# Mutating a nanobody against the DUF7698 domain-containing protein from Prevotellaceae

Target, DUF7698 domain-containing protein: MEHIEYFDLIHSNPNKRKEVVSEEWTIFDAYESSVSSGSPILNFYKDVNLPEVPKLVDLMQRFGIGEFSLSFTSPTLQYTLWEFCNAGCIITGIREIPELYTDGERTAPIPAITLAIHY

Starting nanobody, numbered straight along the chain like the target: QVKLEESGGGLVQAGRSLRLSCAASEHISRIYVMGWFRQAPGKERESVAVIVIANGRTSYADSVKGRFTISRDNAKKTLYLQMNSLKPEDTAVYYCAAYEFFSRDYDSWGQGTQVTVSS

In silico complex, binder last:
Amino acid sequence: MEHIEYFDLIHSNPNKRKEVVSEEWTIFDAYESSVSSGSPILNFYKDVNLPEVPKLVDLMQRFGIGEFSLSFTSPTLQYTLWEFCNAGCIITGIREIPELYTDGERTAPIPAITLAIHY
Amino acid sequence: QVKLEESGGGLVQAGRSLRLSCAASEHISRIYVMGWFRQAPGKERESVAVIVIANGRTSYADSVKGRFTISRDNAKKTLYLQMNSLKPEDTAVYYCAAYEFFSRDYDSWGQGTQVTVSS
């Protein structure tokens, strides 16, 4: 399945990068951070903007992303998880994700909440 | 900062093959994506093929899918483009490019190598 071919096209089309909207950048930055850290799945290291959640889920579906995780914490985390669930995600558990790489340091495991996109 | 040198271009007849090489000098661990781009006279530069270095994920322009293959050696210091079933439309200057982590653009480019496909 080519579930992220649209996502990969942004890497191959530098002129289109200037037209990328905020929600698309949120996913692309998470993907780049996940690759840099050696994460086995797409992990969001930074707070997700609550109003963006419905569009983020829609975009992840279009990109063919079926599973992701959140390793950030915030005072509104409960509401962020609730918004993901309202948008069609299911909380599936907790797993270890590599900590975001910090220059010259080894990455250590950190906990992350896992979600699946259910349809 | 990453220095890139292309080689392997030349004049070939339609239907034949060429293999382009791109040597990267240093700082391979800083590279998120590498790719091949091309520019024909009077046209905009376009992506041909890209590869995410850490995980090997590739993406191809529709015009070259099934004919071109991007790859790298085991040390990840040399990038290749195998170009099969060449057509006159493939005539262009081919550039190797590197995208460092978190730079948000391709920031290193080779000088280019000419590929000319005659009928």
């Amino acid at each position: 399945m080519e579930h992220i071919e649209y996502f990969d096209l942004i890497h191959s089309n530098p002129n289109k990068r200037k037209e990328v909207v905020s929600e698309e950048w949120t996913i692309f930055d998470a993907y780049e951070s996940s690759v840099s850290s050696g994460s086995p799945i797409l992990n969001f290291y930074k707070d997700v903007n609550l109003p963006e959640v419905p569009k983020l889920v829609d975009l992840m579906q279009r990109f063919g992303i079926g599973e992701f995780s959140l390793s950030f914490t915030s005072p509104t985390l409960q509401y962020t998880l609730w918004e993901f669930c309202n948008a069609g995600c299911i909380i599936t558990g907790i797993r270890e994700i590599p900590e975001l790489y910090t220059d010259g340091e080894r990455t250590a495991p950190i906990p992350a909440i896992t979600l699946a996109i259910h349809y | 900062q990453v220095k890139l040198e292309e080689s392997g271009g030349g004049l070939v007849q339609a239907g034949r093959s060429l293999r382009l090489s791109c040597a990267a000098s240093e700082h391979i661990s800083r590279i998120y994506v590498m790719g091949w781009f091309r520019q024909a006279p009077g046209k905009e530069r376009e992506s041909v093929a890209v590869i995410v270095i850490a995980n090997g994920r590739t993406s191809y322009a529709d015009s070259v899918k099934g004919r071109f293959t991007i790859s790298r050696d085991n040390a990840k210091k040399t990038l290749y483009l195998q170009m099969n079933s060449l057509k006159p439309e493939d005539t262009a200057v081919y550039y190797c490019a590197a995208y460092e982590f978190f730079s948000r653009d391709y920031d290193s480019w080779g000088q280019g190598t000419q590929v000319t496909v005659s009928s």

Nothing here was tested at the bench: the structures are computed models, and every effect on binding is a model's prediction.

## Y to L at position 99, F to M at position 101

Here is the call for Y to L at position 99 with F to M at position 101, both in CDR3: predicted binding is up, by a wide margin. In the starting design, Y99 hydrogen-bonded to the target's R17, and F101 lay against the target's E32, V35 and S36. In the new model, L99 rested on H11 and R17, while M101 reached S33, S36 and L100. The backbone of the binder's S103 also gained a hydrogen bond to R17. A plausible reason is that M101 offered nonpolar surface to L100, but the two mutations weren't separated. Both were carried forward.

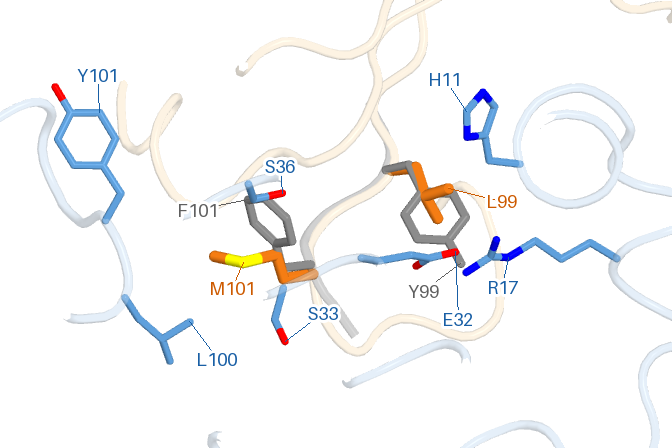
Close-up of Y to L at position 99 and F to M at position 101, near the target's H11, R17, E32 and L100; the old side chains are gray, the new ones orange and the target's residues blue. Only one of the repeated predictions is pictured each time, with dashes for its possible hydrogen bonds; only those that persist from model to model count as bonds in the text.

## S to K at position 59, R to Y at position 104

Entry for the variant with S to K at position 59 (CDR2) and R to Y at position 104 (CDR3). Verdict: a much impaired binder, by prediction. S59 had only grazed the target's S12. R104 did far more: a salt bridge with D29, contact with W25 and a backbone hydrogen bond to R17. The model couldn't settle on a placement for the variant, so its new contacts can't be read. Y carries no positive charge to pair with D29, which probably hurt. Neither mutation was kept.

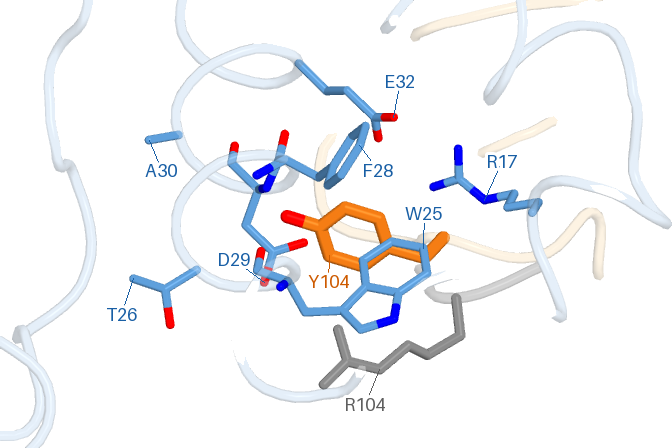
Close-up of R to Y at position 104, with the target's R17, W25 and D29 among the residues drawn.

## Y to F at position 32, V to I at position 33

Now, when it comes to Y to F at position 32 and V to I at position 33, both in CDR1, predicted binding to the target got much worse. Y32 had hydrogen-bonded to the target's H11 and rested against H11, E32 and V35. F32 kept those neighbors but, without a hydroxyl, lost the hydrogen bond. I33 still touched H11, as V33 had. Whether the missing bond or the bulkier I33 mattered more can't be told. The best design so far kept Y32 and V33.

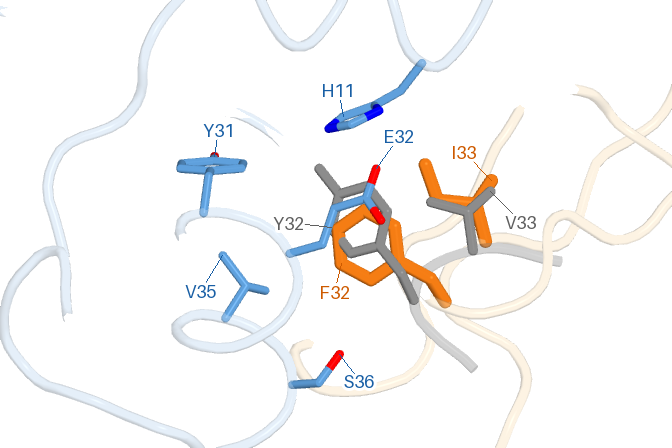
Close-up of Y to F at position 32 and V to I at position 33, with the target's H11, E32 and V35 among the residues drawn.

## R to H at position 57, R to Q at position 104

The variant with R to H at position 57 (CDR2) and R to Q at position 104 (CDR3), modelled in complex with the target, was seemingly a far weaker binder. R57 had paired with the target's D8 and leaned on H3, while R104 held its salt bridge with D29 and its contacts with R17 and W25. No trustworthy placement came out for the variant. Q is neutral, so it couldn't replace the charge pairing with D29, a likely part of the loss. Both arginines stayed.

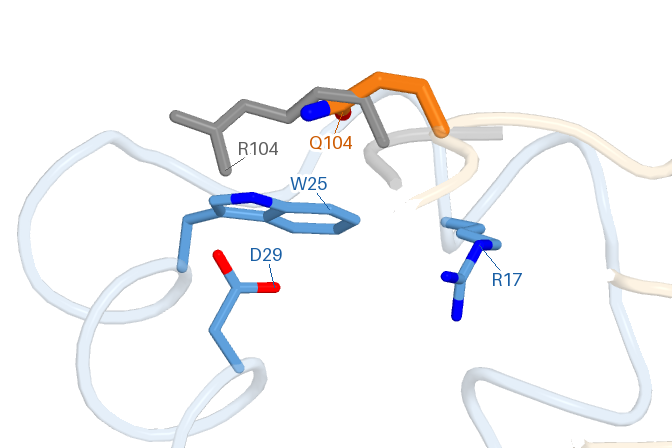
Close-up of R to Q at position 104, beside the target's R17, W25 and D29.

## V to I at position 33, R to Q at position 104

Introducing V to I at position 33 (CDR1) and R to Q at position 104 (CDR3) into the binder sharply lowered its predicted affinity for the target. V33 had touched the target's H11, and R104 had bridged to D29 while contacting R17 and W25. The variant's pose was too uncertain to show what replaced them. Again, the lost positive charge opposite D29 is a reasonable suspect, though I33 came along too. The best design so far was unchanged.

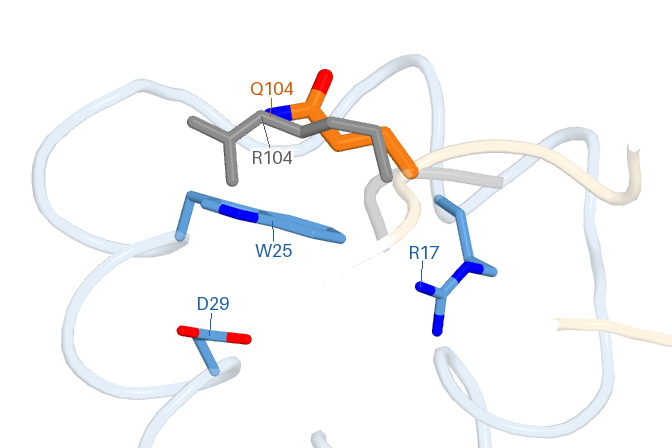
Close-up of R to Q at position 104, here made together with V to I at position 33, beside the target's R17, W25 and D29.

## A to L at position 54, D to E at position 105

Here is the call for A to L at position 54 (CDR2) with D to E at position 105 (CDR3): predicted binding is down, and by a lot. A54 had sat against the target's S36, and D105 had just brushed P14, R17 and K18. The model gave no dependable position for either replacement. E keeps D's charge, so size is the likelier problem, perhaps L54 crowding the surface near S36. That's only an inference, and neither mutation went forward.

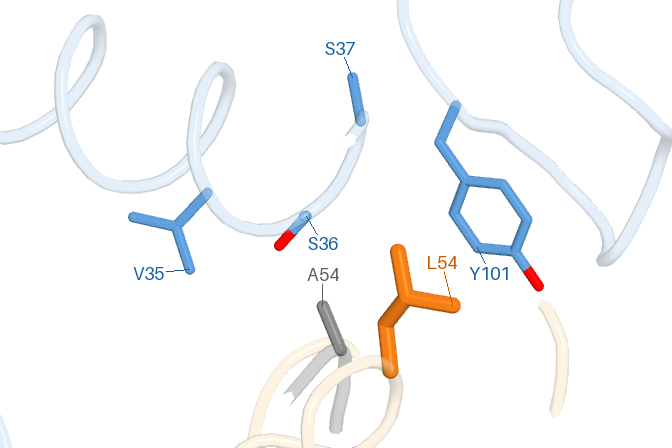
Close-up of A to L at position 54, with the target's V35, S36 and Y101 among the residues drawn.

## V to A at position 33, S to P at position 59, L to T at position 99

Entry for the variant with V to A at position 33 (CDR1), S to P at position 59 (CDR2) and L to T at position 99 (CDR3). Verdict: a badly impaired binder, by prediction. The whole binder shifted on the target. A33 and T99 held no steady contact, where V33 had touched H11 and L99 had touched H11 and R17. P59 moved against D8, and Y32 lost its hydrogen bond to H11. T is smaller and more polar than L, which may explain the loss at 99, but no single mutation can be blamed. All three were dropped.

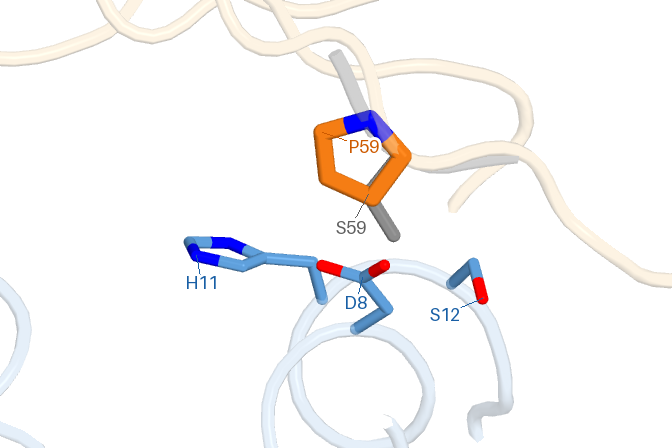
Close-up of S to P at position 59, beside the target's D8, H11 and S12.

## R to K at position 30, I to K at position 31, S to G at position 103

Now, when it comes to R to K at position 30 and I to K at position 31 in CDR1, plus S to G at position 103 in CDR3, predicted binding to the target got much worse. K30 settled on the target's Y101, which R30 had only skimmed, and G103 kept the backbone hydrogen bond to R17. K31 shifted from S36 to a glancing touch on T102. The binder's Y32, however, lost its hold on H11 and E32. Swapping nonpolar I31 for a charged K may have disturbed its neighbor Y32. The best design so far stood.

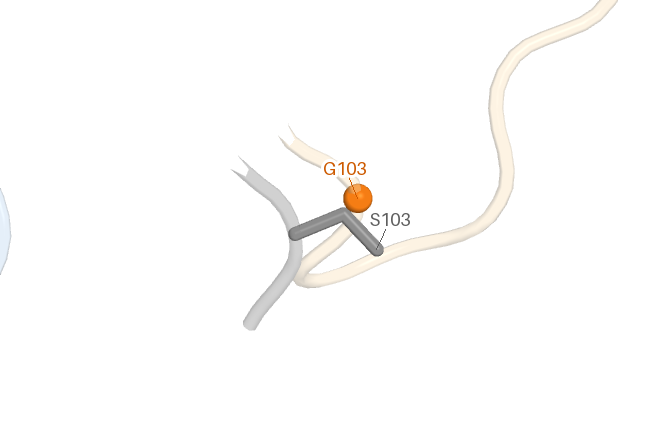
Close-up of S to G at position 103, where no target residue is close enough to be drawn.

## L to E at position 99, D to N at position 105

The variant with L to E at position 99 and D to N at position 105, both in CDR3, was seemingly a far weaker binder when modelled in complex with the target. E99 formed a salt bridge with the target's R17, but L99's contact with H11 was gone. N105 only skimmed R17, much as D105 had. Elsewhere, Y32 lost its hydrogen bond to H11 and F37 came away from P14. The new charge pairing apparently didn't make up for those losses. L99 and D105 were retained.

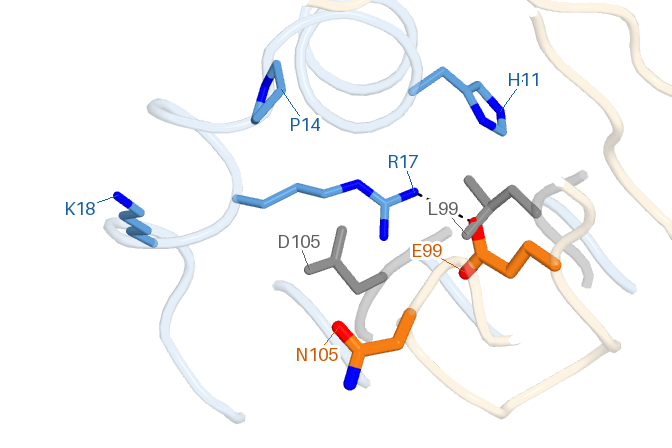
Close-up of L to E at position 99 and D to N at position 105, beside the target's H11, P14, R17 and K18.

## S to Y at position 29, Y to D at position 32, R to K at position 104

Introducing S to Y at position 29 and Y to D at position 32 in CDR1, with R to K at position 104 in CDR3, greatly lowered the binder's predicted affinity for the target. S29 had touched the target's Y101 and hydrogen-bonded to the backbone of its G104. Y32 had held H11, E32 and V35, and R104 had paired with D29. The variant's contacts couldn't be modelled reliably. K keeps the positive charge at 104, so D32 facing the like-charged E32 may be the bigger fault. Nothing was carried forward.

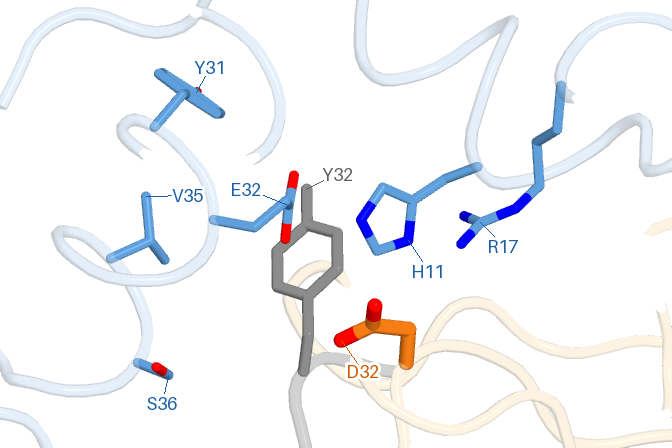
Close-up of Y to D at position 32, with the target's H11, E32 and V35 among the residues drawn.

## N to D at position 55, M to F at position 101, S to G at position 103

Here is the call for N to D at position 55 (CDR2) with M to F at position 101 and S to G at position 103 (both CDR3): predicted binding is down steeply. The binder shifted on the target. F101 touched only T102, where M101 had covered S33, S36 and L100, and G103 lost the backbone hydrogen bond to R17. D55 still just skimmed V35. Y32 traded its H11 bond for one to E32. The shift blurs which mutation was to blame, and all three were set aside.

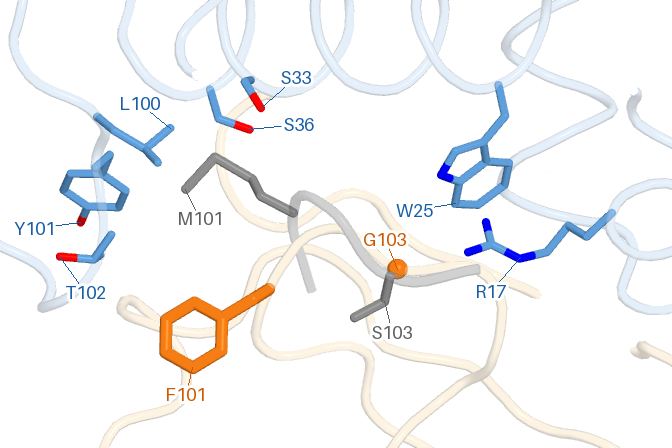
Close-up of M to F at position 101 and S to G at position 103, with the target's R17, S33, L100 and T102 among the residues drawn.

## V to P at position 33, V to R at position 52

Entry for the variant with V to P at position 33 (CDR1) and V to R at position 52 (CDR2). Verdict: a much impaired binder, by prediction. On paper R52 looked busy, with salt bridges to the target's D8 and E32 and a hydrogen bond to H11, where V52 had made only slight contact. P33 still touched H11. Yet Y32 lost its contacts with H11 and V35. R is far bulkier than V and may have crowded Y32 out. Both valines stayed in the best design so far.

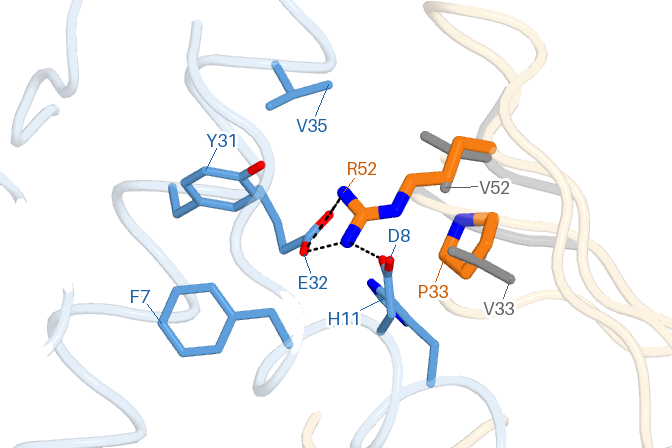
Close-up of V to P at position 33 and V to R at position 52, with the target's D8, H11, E32 and V35 among the residues drawn.

## V to A at position 33, L to Y at position 99, M to F at position 101

Now, when it comes to V to A at position 33 (CDR1) with L to Y at position 99 and M to F at position 101 (both CDR3), predicted binding to the target got clearly better. Y99 rested on the target's H11 and E32 and hydrogen-bonded to E32. F101 spread over E32, S33, S36, L100 and Y101, more than M101 had reached. A33 merely brushed H11, and Y32 lost its hydrogen bond there. The larger aromatic side chains probably covered more of the target. All three mutations were carried forward, returning 99 and 101 to their starting residues.

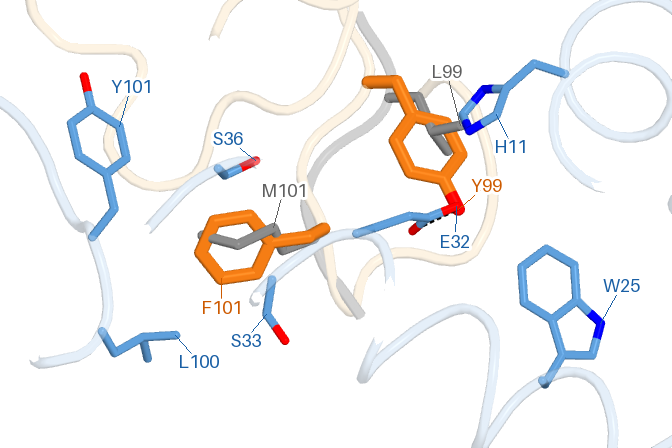
Close-up of L to Y at position 99 and M to F at position 101, with the target's H11, E32, S33 and L100 among the residues drawn.

## I to V at position 28, R to N at position 104, D to L at position 105

The variant with I to V at position 28 (CDR1), R to N at position 104 and D to L at position 105 (both CDR3), modelled in complex with the target, was seemingly a far weaker binder. R104 had bridged to the target's D29 and D105 to its R17, while I28 barely met D103. No reliable pose emerged. N and L are both uncharged, so neither salt bridge could survive, a likely cause of the drop. The best design so far held.

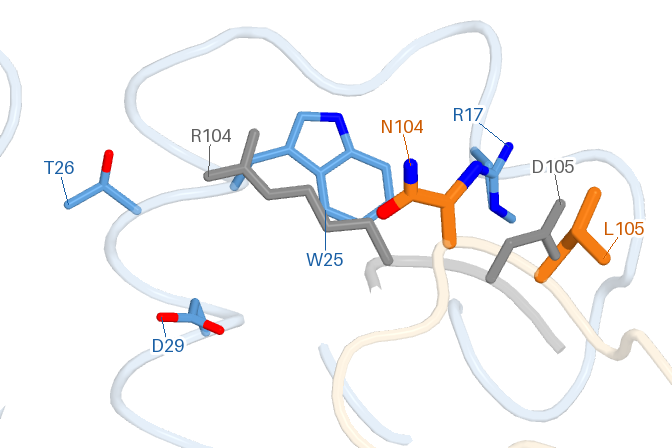
Close-up of R to N at position 104 and D to L at position 105, with the target's R17, W25 and D29 among the residues drawn.

## A to V at position 54, S to R at position 59

Introducing A to V at position 54 and S to R at position 59, both in CDR2, greatly lowered the binder's predicted affinity for the target. A54 had rested on the target's V35 and S36, while S59 had no lasting contact at all. The model couldn't place the variant with confidence. Both new side chains are larger, so crowding is possible, but the contacts don't show which one mattered. A54 and S59 were kept.

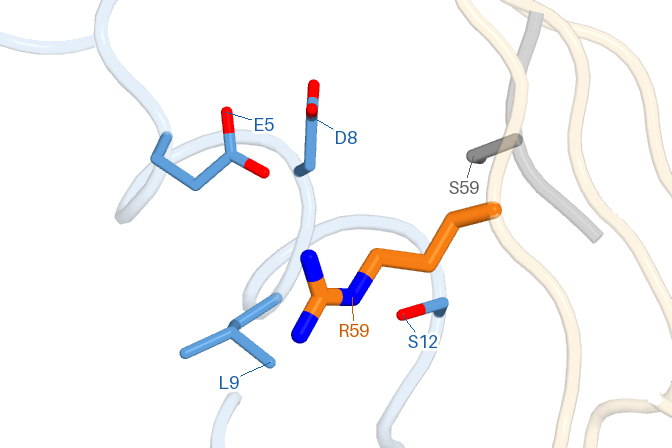
Close-up of S to R at position 59, beside the target's E5, D8, L9 and S12.

## R to L at position 57, F to G at position 102

Here is the call for R to L at position 57 (CDR2) with F to G at position 102 (CDR3): predicted binding is down, again by a wide margin. R57 had hydrogen-bonded to the target's H3, and F102 had covered D29, S33, K46 and L100. The variant's own contacts stayed unresolved. G has no side chain to replace that aromatic surface, which probably cost a good deal, though R57 was lost as well. Neither mutation was adopted.

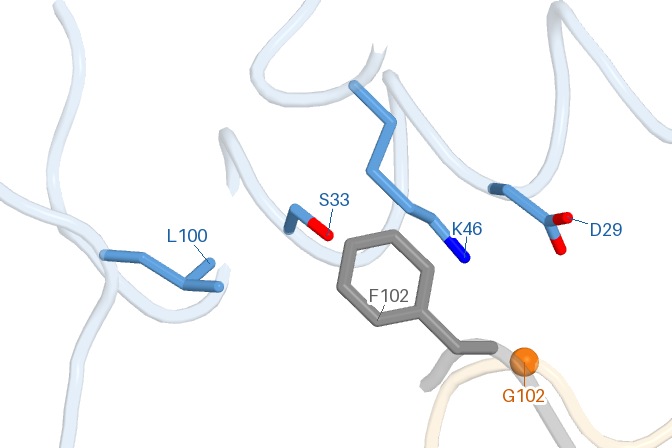
Close-up of F to G at position 102, beside the target's D29, S33, K46 and L100.

## N to P at position 55, R to S at position 104

Entry for the variant with N to P at position 55 (CDR2) and R to S at position 104 (CDR3). Verdict: a severely impaired binder, by prediction. N55 had hardly met the target's V35, whereas R104 had lain against W25 and D29 and formed a salt bridge with D29. The model found no pose it could stand behind. S is small and uncharged, so it couldn't restore that pairing. The best design so far was left as it was.

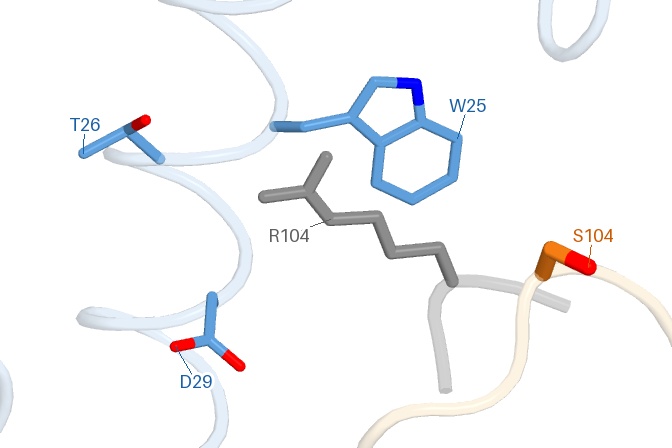
Close-up of R to S at position 104, beside the target's W25, T26 and D29.

## The overall best design

The best design of the run was the one carrying A33, Y99 and F101: QVKLEESGGGLVQAGRSLRLSCAASEHISRIYAMGWFRQAPGKERESVAVIVIANGRTSYADSVKGRFTISRDNAKKTLYLQMNSLKPEDTAVYYCAAYEFFSRDYDSWGQGTQVTVSS

Since 99 and 101 went back to their starting residues, it differs from the starting nanobody only by V to A at position 33. That one mutation is predicted to strengthen binding greatly. A33 itself hardly touches the target, so the contacts don't fully explain why; a smaller side chain beside H11 may let its neighbors fit better.

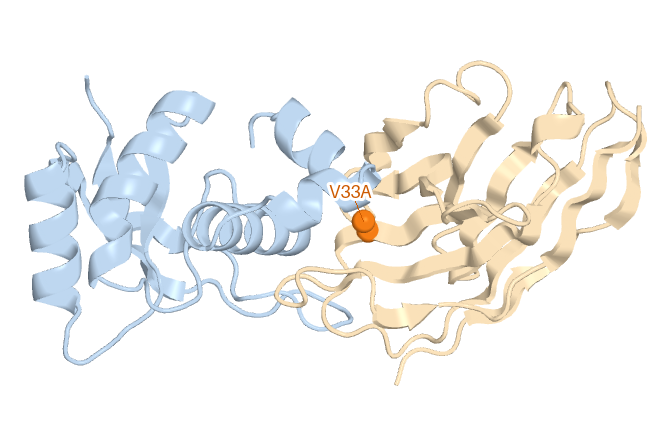
The whole final complex, with the target in pale blue, the binder in pale orange and the changed side chain at position 33 as orange spheres.

## What this target wants from a binder

The predictions favor a CDR3 that combines aromatic surface with matched charges. Y99 and F101 work alongside A33, covering H11, E32, S33, S36 and L100. L99 and M101 also did well as a pair while V33 was present, so these positions depend on their surroundings; T99 and E99 appeared only in losing combinations. F102 adds aromatic contact around D29 and L100, and its one replacement, G, came in a losing pair.

R104 is the most consistent position. Y, Q, K, N and S all appeared in much weaker designs, always with other mutations. A positive charge facing D29 makes sense, but K's failure in company leaves open whether charge alone is enough. D105 suits R17, and E, N and L there all came with losses.

In CDR1, keep Y32 against H11, E32 and V35; its hydrogen bond to H11 isn't essential, since the best design lacks it. Keep 33 small: A is favored, while I and P appeared only in losing designs. In CDR2, a small A54 fits near V35 and S36, and R57 is worth keeping by H3. Be wary of adding bulk at 54 or 59, and of adding charge just because a partner is nearby: R52 and E99 both gained salt bridges in designs predicted to bind far worse.